Engineer: How does a binder grip a helical surface where hydrophobic side chains lie among charged ones, flanked by loops with exposed backbone? That is the problem on this NAD(+)--protein-arginine ADP-ribosyltransferase from Vibrionaceae.

The target sequence is: MISVLGRFEFEKCAEFLNLDIYNTNDQIQNYKIAIMNYTSRRYRDVNAGIRFGETHEKHIRAATLLTEALLWLPIYNNDYVVRYSDLNPEYEEKIRIPGEEITEPGFTSTSADPNFELDVPRNYKLIIKHCSGRYIADYSEHPHEQEVLIRAGATFIVESFDEETQTAYLTEKEKDSPDSENSHVDINNLTQENIIADNAEALIGGEV

The starting nanobody is: EVQLVESGGGLVQAGGSLRLSCVASGITIGDKMNAWYRQPPGNERDWVATILRSQSVYADSVKGRFTVSRDNAKNTLYLQMNSLEPEDTATYYCWDINNDIWGQGTLVTVSS

This is the structural model for those sequences.
Amino acid sequence: MISVLGRFEFEKCAEFLNLDIYNTNDQIQNYKIAIMNYTSRRYRDVNAGIRFGETHEKHIRAATLLTEALLWLPIYNNDYVVRYSDLNPEYEEKIRIPGEEITEPGFTSTSADPNFELDVPRNYKLIIKHCSGRYIADYSEHPHEQEVLIRAGATFIVESFDEETQTAYLTEKEKDSPDSENSHVDINNLTQENIIADNAEALIGGEV
Amino acid sequence: EVQLVESGGGLVQAGGSLRLSCVASGITIGDKMNAWYRQPPGNERDWVATILRSQSVYADSVKGRFTVSRDNAKNTLYLQMNSLEPEDTATYYCWDINNDIWGQGTLVTVSS
């Protein structure tokens, strides 16, 4: 973990999460720290590196570990999540056309709270029927956002657009791989028991 | 159908070299994020290397000995492994991170 983030960033995330910094070989702690690091200040750098060009190798390491951390978590059990965005001009045209597909190379941050929009206005509201989103609020610097993080490289199908509310209705396109399901189940059986218990506690208040 | 197939594993003596291949079908690995992982016998899966476009990053334990590359014309990801050590003994997996697709693995055994 220190080799991915550097000592300062590692210790800062571990302190915020109240983790034992001497247990550096616990992969579950590494996943929690990867999520904390992403939510605190690195999401912009990580996503920019995936989308646009050369980035510092630590961001590529962080993106790799974050993807592994998301697969460790259960898929969020409610169908719909919300994102507010200003969108680039290409996506602005596409969200108005039912059947269009939009592929986001980076991670897509959303909220389980439909009312979350409050502090910074955005031009568009995206209501997404997800299939890969993971509830990460328990390991986030901003737990009040009730963040659901959708995998990098997701493709969204446009269902409809409401011009009066500037709201797009999107569906995340499912992956076409039966082998992925087996990998998720088989990787960390002992860790899965601990993860399931932690996630059950985290989801109690958010379930609908 | 979408799949990744690893090959090139086998038995090699310490100090030797192997080149692993991962051939993709049904998807294009292009300039996307792809990785190599390994699982030593009886141990957890470990990250080895990630490639994104032209940049490659390595675990500290393999840096300077291993090189990840790809050939987009062949839709193939490679792992060149030099100066192999007994600790490199593992099943090696390729992972298309964007599509969350794993190969079935190829076994590398390094004898002392």

Analyst: It has to bury the greasy parts while giving the polar groups partners. All structures and binding changes here come from computer prediction, not lab measurement. Numbering is sequential along each chain rather than by an antibody scheme.

Engineer: In the binder, CDR2's Gln55 hydrogen-bonds to the target's Thr55 backbone and touches its Ile60. In CDR3, Trp95 rests on target Thr67 and Leu71, and Asn99 grazes target Arg151 and Lys175. Does Q55S+W95Y+N99D outperform the starting design?

Analyst: No, it is predicted to underperform badly, with no reliable pose. Shrinking two contact residues may cost packing, but their effects cannot be separated.

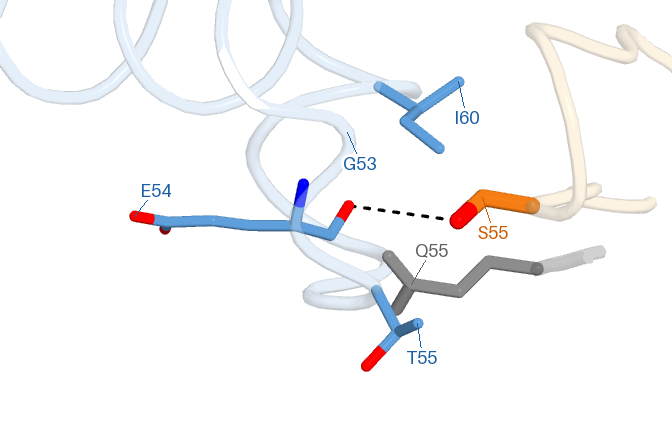
Q55S near target Gly53, Thr55 and Ile60, with the old side chain gray, the new one orange and target residues blue. Dashes in these pictures mark polar contacts in a single prediction; the description keeps to bonds found in a majority of the models.

Engineer: In CDR3, Ile97 leans on target Thr67, and the Asn98 backbone hydrogen-bonds to target Arg151. Does I97F+N98Q bind more tightly than the starting design?

Analyst: No, less tightly in the prediction, and its placement is uncertain. The larger side chains may fit poorly, though there are no dependable contacts to confirm that.

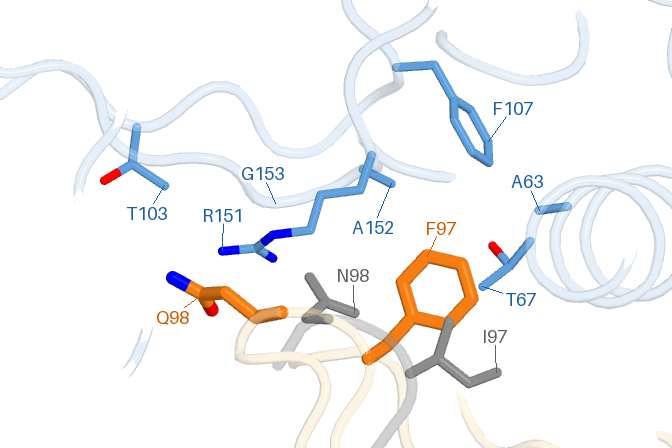
I97F+N98Q with target Thr67, Phe107 and Arg151.

Engineer: CDR2's Arg53 hydrogen-bonds to the target's Ile50 backbone and touches its Gly53. CDR3's Asp100 contacts target Leu71 and forms a salt bridge with target Lys175. Does R53W+D100N reduce affinity?

Analyst: No, it raises predicted affinity and becomes the best design so far. Trp53 keeps both contacts and adds target Phe52, while Asn100 keeps target Leu71 but loses the salt bridge. Aromatic packing may outweigh that ion pair, although neither mutation is isolated.

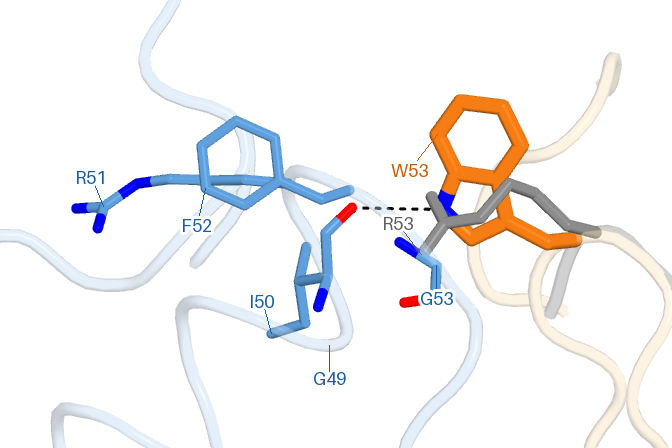
R53W beside target Ile50, Phe52 and Gly53.

Engineer: From that design, W53R+Q55G+N98Y removes the ring on target Phe52 and the glutamine on target Thr55 and Ile60. It also replaces Asn98, now just brushing target Ala152, Gly153 and Lys175. Does it outperform the best design so far?

Analyst: No, it is computed to fall far short, without a settled pose. Lost CDR2 packing and glycine's flexibility could both contribute.

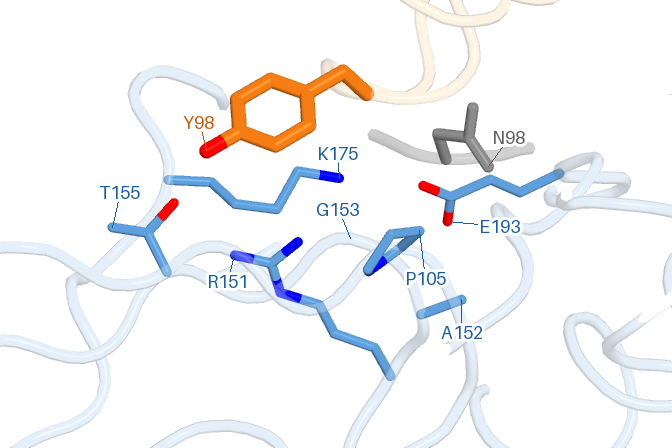
N98Y among target Pro105, Ala152, Gly153 and Lys175.

Engineer: L52I+Q55G+N98Y repeats two of those mutations, keeps Trp53, and changes CDR2's Leu52, which sits against target Ile50 and Ile60. Does it bind more tightly?

Analyst: No, modelled binding is far weaker, and no clear pose emerges. Keeping the tryptophan is not enough here. Either shared mutation could be responsible, as could isoleucine's branching close to the backbone.

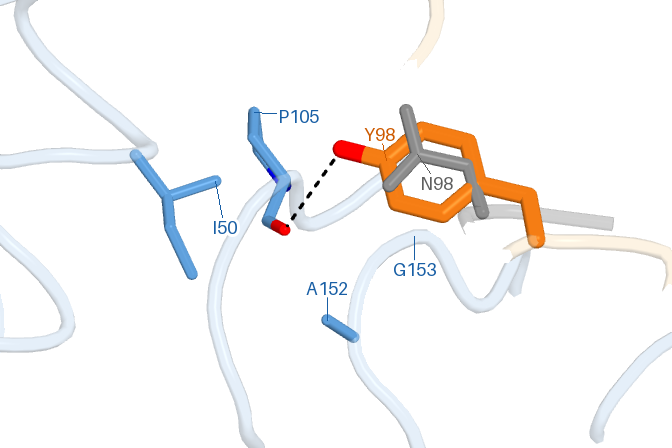
N98Y with target Ile50, Pro105, Ala152 and Gly153.

Engineer: CDR2's Val57 contacts target Glu57, Ile60 and Arg61, and binder Asn99 now hydrogen-bonds to target Lys175. Does V57S+N99D reduce affinity?

Analyst: Yes, predicted affinity drops. The pose shifts, and Ser57 hydrogen-bonds to the target's Glu57 backbone and Arg61. However, Asp99 only grazes target Lys175 and Arg151, and binder Gln55 leaves target Ile60. Those losses may outweigh the new bonds: placing opposite charges nearby does not guarantee a salt bridge.

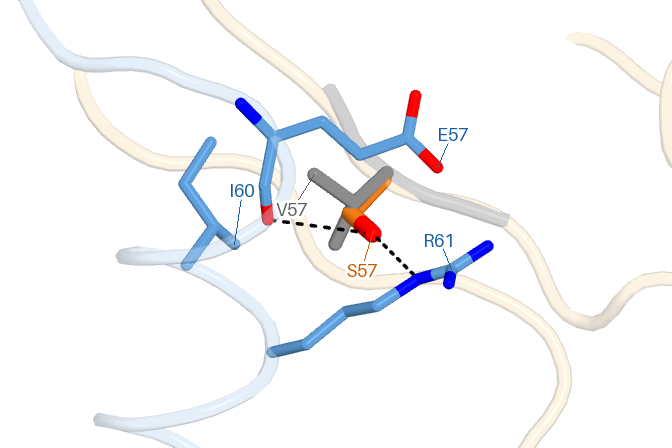
V57S near target Glu57, Ile60 and Arg61, with the old binder laid onto the new pose.

Engineer: W95Q+I97N+N98S replaces the CDR3 pair covering target Thr67 and Leu71, along with the lightly engaged Asn98. Does it outperform the best design so far?

Analyst: No, it is expected to do far worse, and cannot be placed reliably. Polar amides probably cannot replace the nonpolar surface that tryptophan and isoleucine offer this helix.

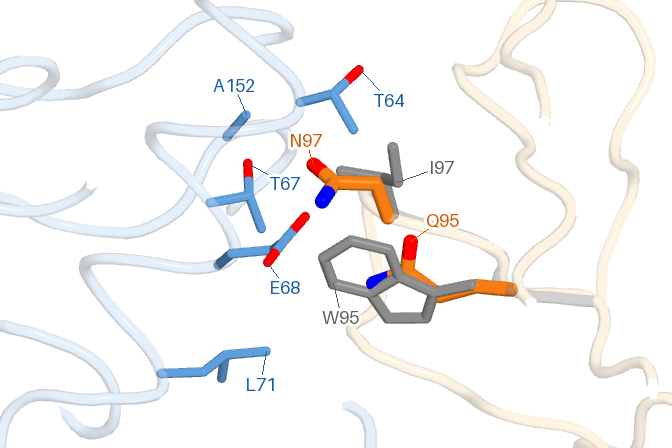
W95Q+I97N near target Thr67, Glu68 and Leu71, with the variant laid onto the earlier design's pose.

Engineer: Binder Leu52 touches target Ile50 and Ile60, Trp53 lies against target Phe52 and Gly53, and Ile97 meets target Thr67. Does L52F+W53Y+I97W bind more tightly?

Analyst: No, far less tightly by prediction, with no trustworthy pose. Both variants with a ring at binder position 97 lose ground, which suggests crowding, but both carry other mutations.

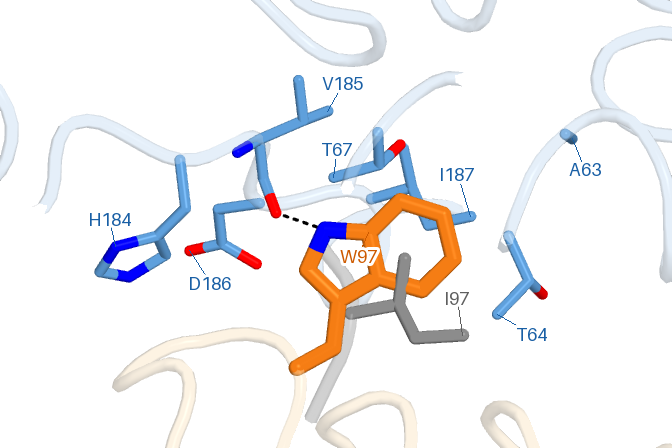
I97W with target Ala63, Thr64, Thr67 and Ile187.

Engineer: Q55G+V57S trims two CDR2 residues that touch target Ile60, including the hydrogen-bond partner of target Thr55. Does it reduce affinity?

Analyst: Yes, computed affinity falls sharply, and the pose is unresolved. Every variant so far that replaces binder Gln55 fares far worse, so it may support the contact or the loop's shape.

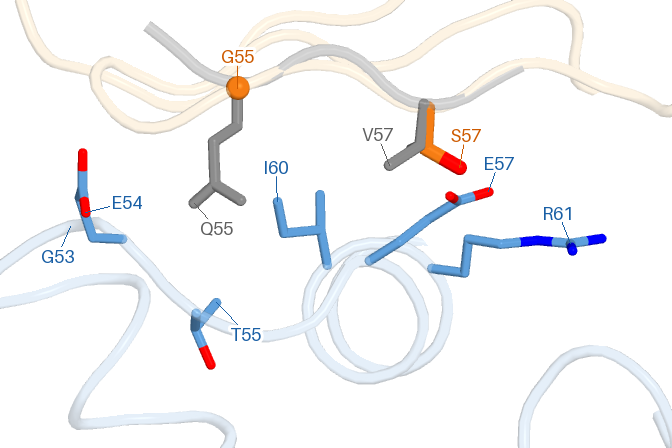
Q55G+V57S near target Thr55, Glu57, Ile60 and Arg61, with the variant laid onto the earlier design's pose.

Engineer: V57S+N98Y+N99D changes the valine on target Glu57, Ile60 and Arg61, the asparagine skimming target Ala152 and Gly153, and the asparagine bonded to target Lys175. Does it outperform the best design so far?

Analyst: Yes, by a large predicted margin, and all three mutations carry forward. In a shifted pose, Tyr98 lies against target Pro105, Ala152 and Gly153. It hydrogen-bonds to the Pro105 backbone, and its own backbone bonds to target Lys175. Ser57 bonds to the target's Glu57 backbone, Asp99 makes little contact, and the Ile97 backbone gains a bond to target Arg151. Meanwhile, Trp53 leaves target Phe52, and Gln55 loses target Thr55 and Ile60.

Since V57S+N99D alone does worse, N98Y makes the difference in this combination. Its ring probably reaches a surface of small residues that asparagine cannot cover. It does not, however, rescue the earlier variants carrying Q55G.

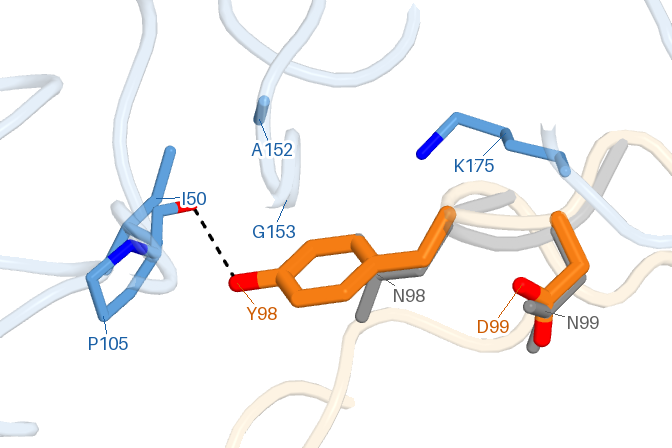
N98Y+N99D near target Pro105, Ala152, Gly153 and Lys175, with the old binder laid onto the new pose.

Engineer: From there, L52I+S56M+Y98H alters the leucine on target Ile50 and Ile60, the tyrosine on target Pro105, and CDR2's Ser56, which skims target Glu57 and Ile60. Does it bind more tightly?

Analyst: No, it is predicted to bind far less tightly, with no definite pose. Histidine may lack tyrosine's reach, though L52I also appears in an earlier large loss.

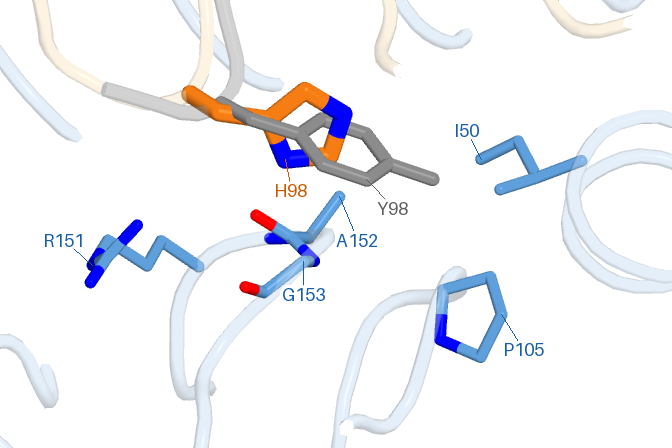
Y98H beside target Pro105, Ala152 and Gly153.

Engineer: CDR1's Gly26 scarcely reaches target Asp176, and binder Ser56 is similarly peripheral at target Glu57 and Ile60. Does G26N+S56E reduce affinity?

Analyst: Yes, modelled affinity declines. Asn26 has no steady contact, Glu56 stays peripheral, and binder Asn100 gains a hydrogen bond to target Asp179. These contacts do not explain the loss, although repulsion from target Glu57 is possible.

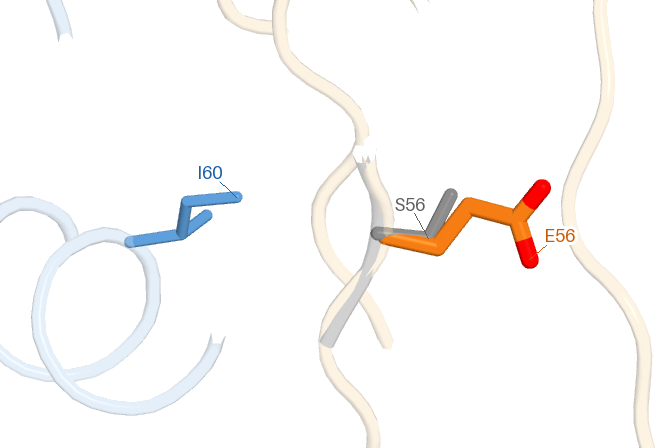
S56E beside target Ile60.

Engineer: CDR2's Thr50 touches target Ile60 and hydrogen-bonds to target Thr64, while CDR3's Ile101 rests on target Ser177. Does T50K+I101N outperform the best design so far?

Analyst: No, the prediction puts it far behind, without a dependable pose. A long, charged lysine probably suits threonine's place against the helix poorly, and losing isoleucine's packing may add to the cost.

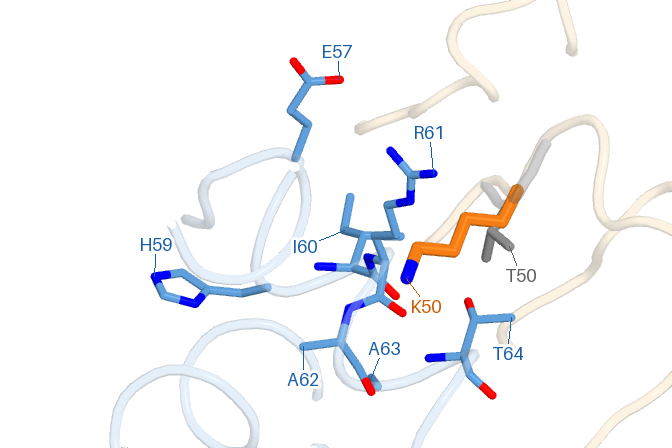
T50K near target Ile60, Arg61 and Thr64, with the variant laid onto the earlier design's pose.

Engineer: CDR1's Met33 contacts target Ile50 and Ala63, and binder Ser57 sits against target Glu57 and Ile60. Does M33W+S57K bind more tightly?

Analyst: No, expected binding is far weaker, and its position is unclear. Both replacements are larger and may crowd the helix.

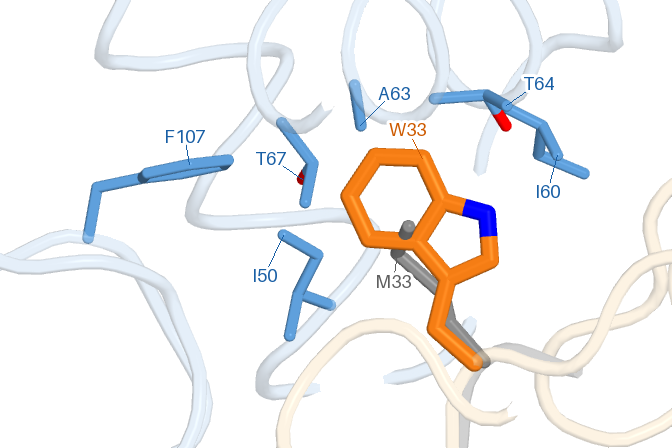
M33W near target Ile50, Ile60 and Ala63, with the variant laid onto the earlier design's pose.

Engineer: M33S+T50Y shrinks the methionine on target Ile50 and Ala63 and enlarges the threonine on target Ile60 and Thr64. Does it reduce affinity?

Analyst: Yes, predicted affinity drops steeply, with no convincing pose. Serine may leave a gap, while tyrosine may be too long to preserve the bond to target Thr64.

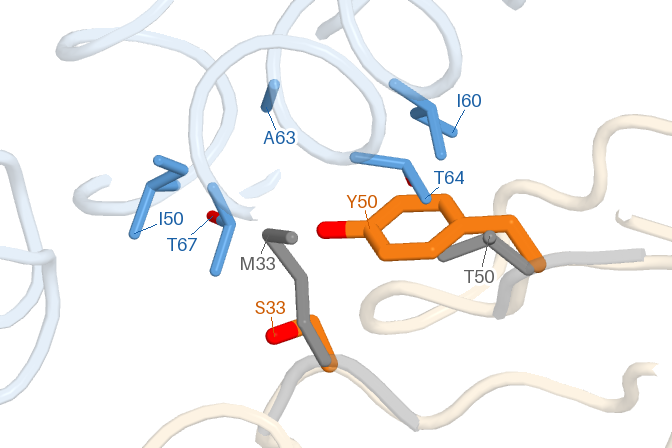
M33S+T50Y near target Ile50, Ile60, Ala63 and Thr64, with the variant laid onto the earlier design's pose.

Engineer: Which design is best overall?

Analyst: R53W+V57S+N98Y+N99D+D100N, which has a confidently modelled interface and is predicted to bind far better than the start.

Its sequence is: EVQLVESGGGLVQAGGSLRLSCVASGITIGDKMNAWYRQPPGNERDWVATILWSQSSYADSVKGRFTVSRDNAKNTLYLQMNSLEPEDTATYYCWDIYDNIWGQGTLVTVSS

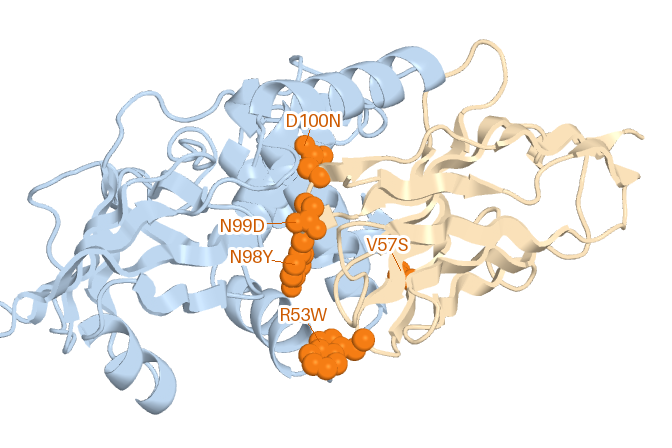
The final complex, with the target pale blue, the binder pale orange and side chains that differ from the start as orange spheres.

Engineer: What does this target want from a binder?

Analyst: The predictions favor closely fitted packing across the target's helices. Binder Met33, Thr50 and Leu52 cover target Ile50, Ile60 and Ala63, with the threonine also bonding to target Thr64. Binder Trp95 and Ile97 supply hydrophobic cover for target Thr67 and Leu71. The framework, untested by mutation, meets the charges: Tyr37 bonds to target Glu68, Asp60 pairs with target Arg61, and Lys63 with target Glu57.

At the flanking loops, they favor aromatic residues that can also hydrogen-bond to backbone, most clearly binder Tyr98 and less certainly Trp53. A small serine at binder position 57 works alongside Tyr98.

They disfavor variants that add bulk at binder positions 33, 50, 52 or 97, strip hydrophobic surface from 33, 95 or 97, or replace Gln55, even though its contacts fade in the final pose. These cautions come from combined mutations, so each position's share remains an inference.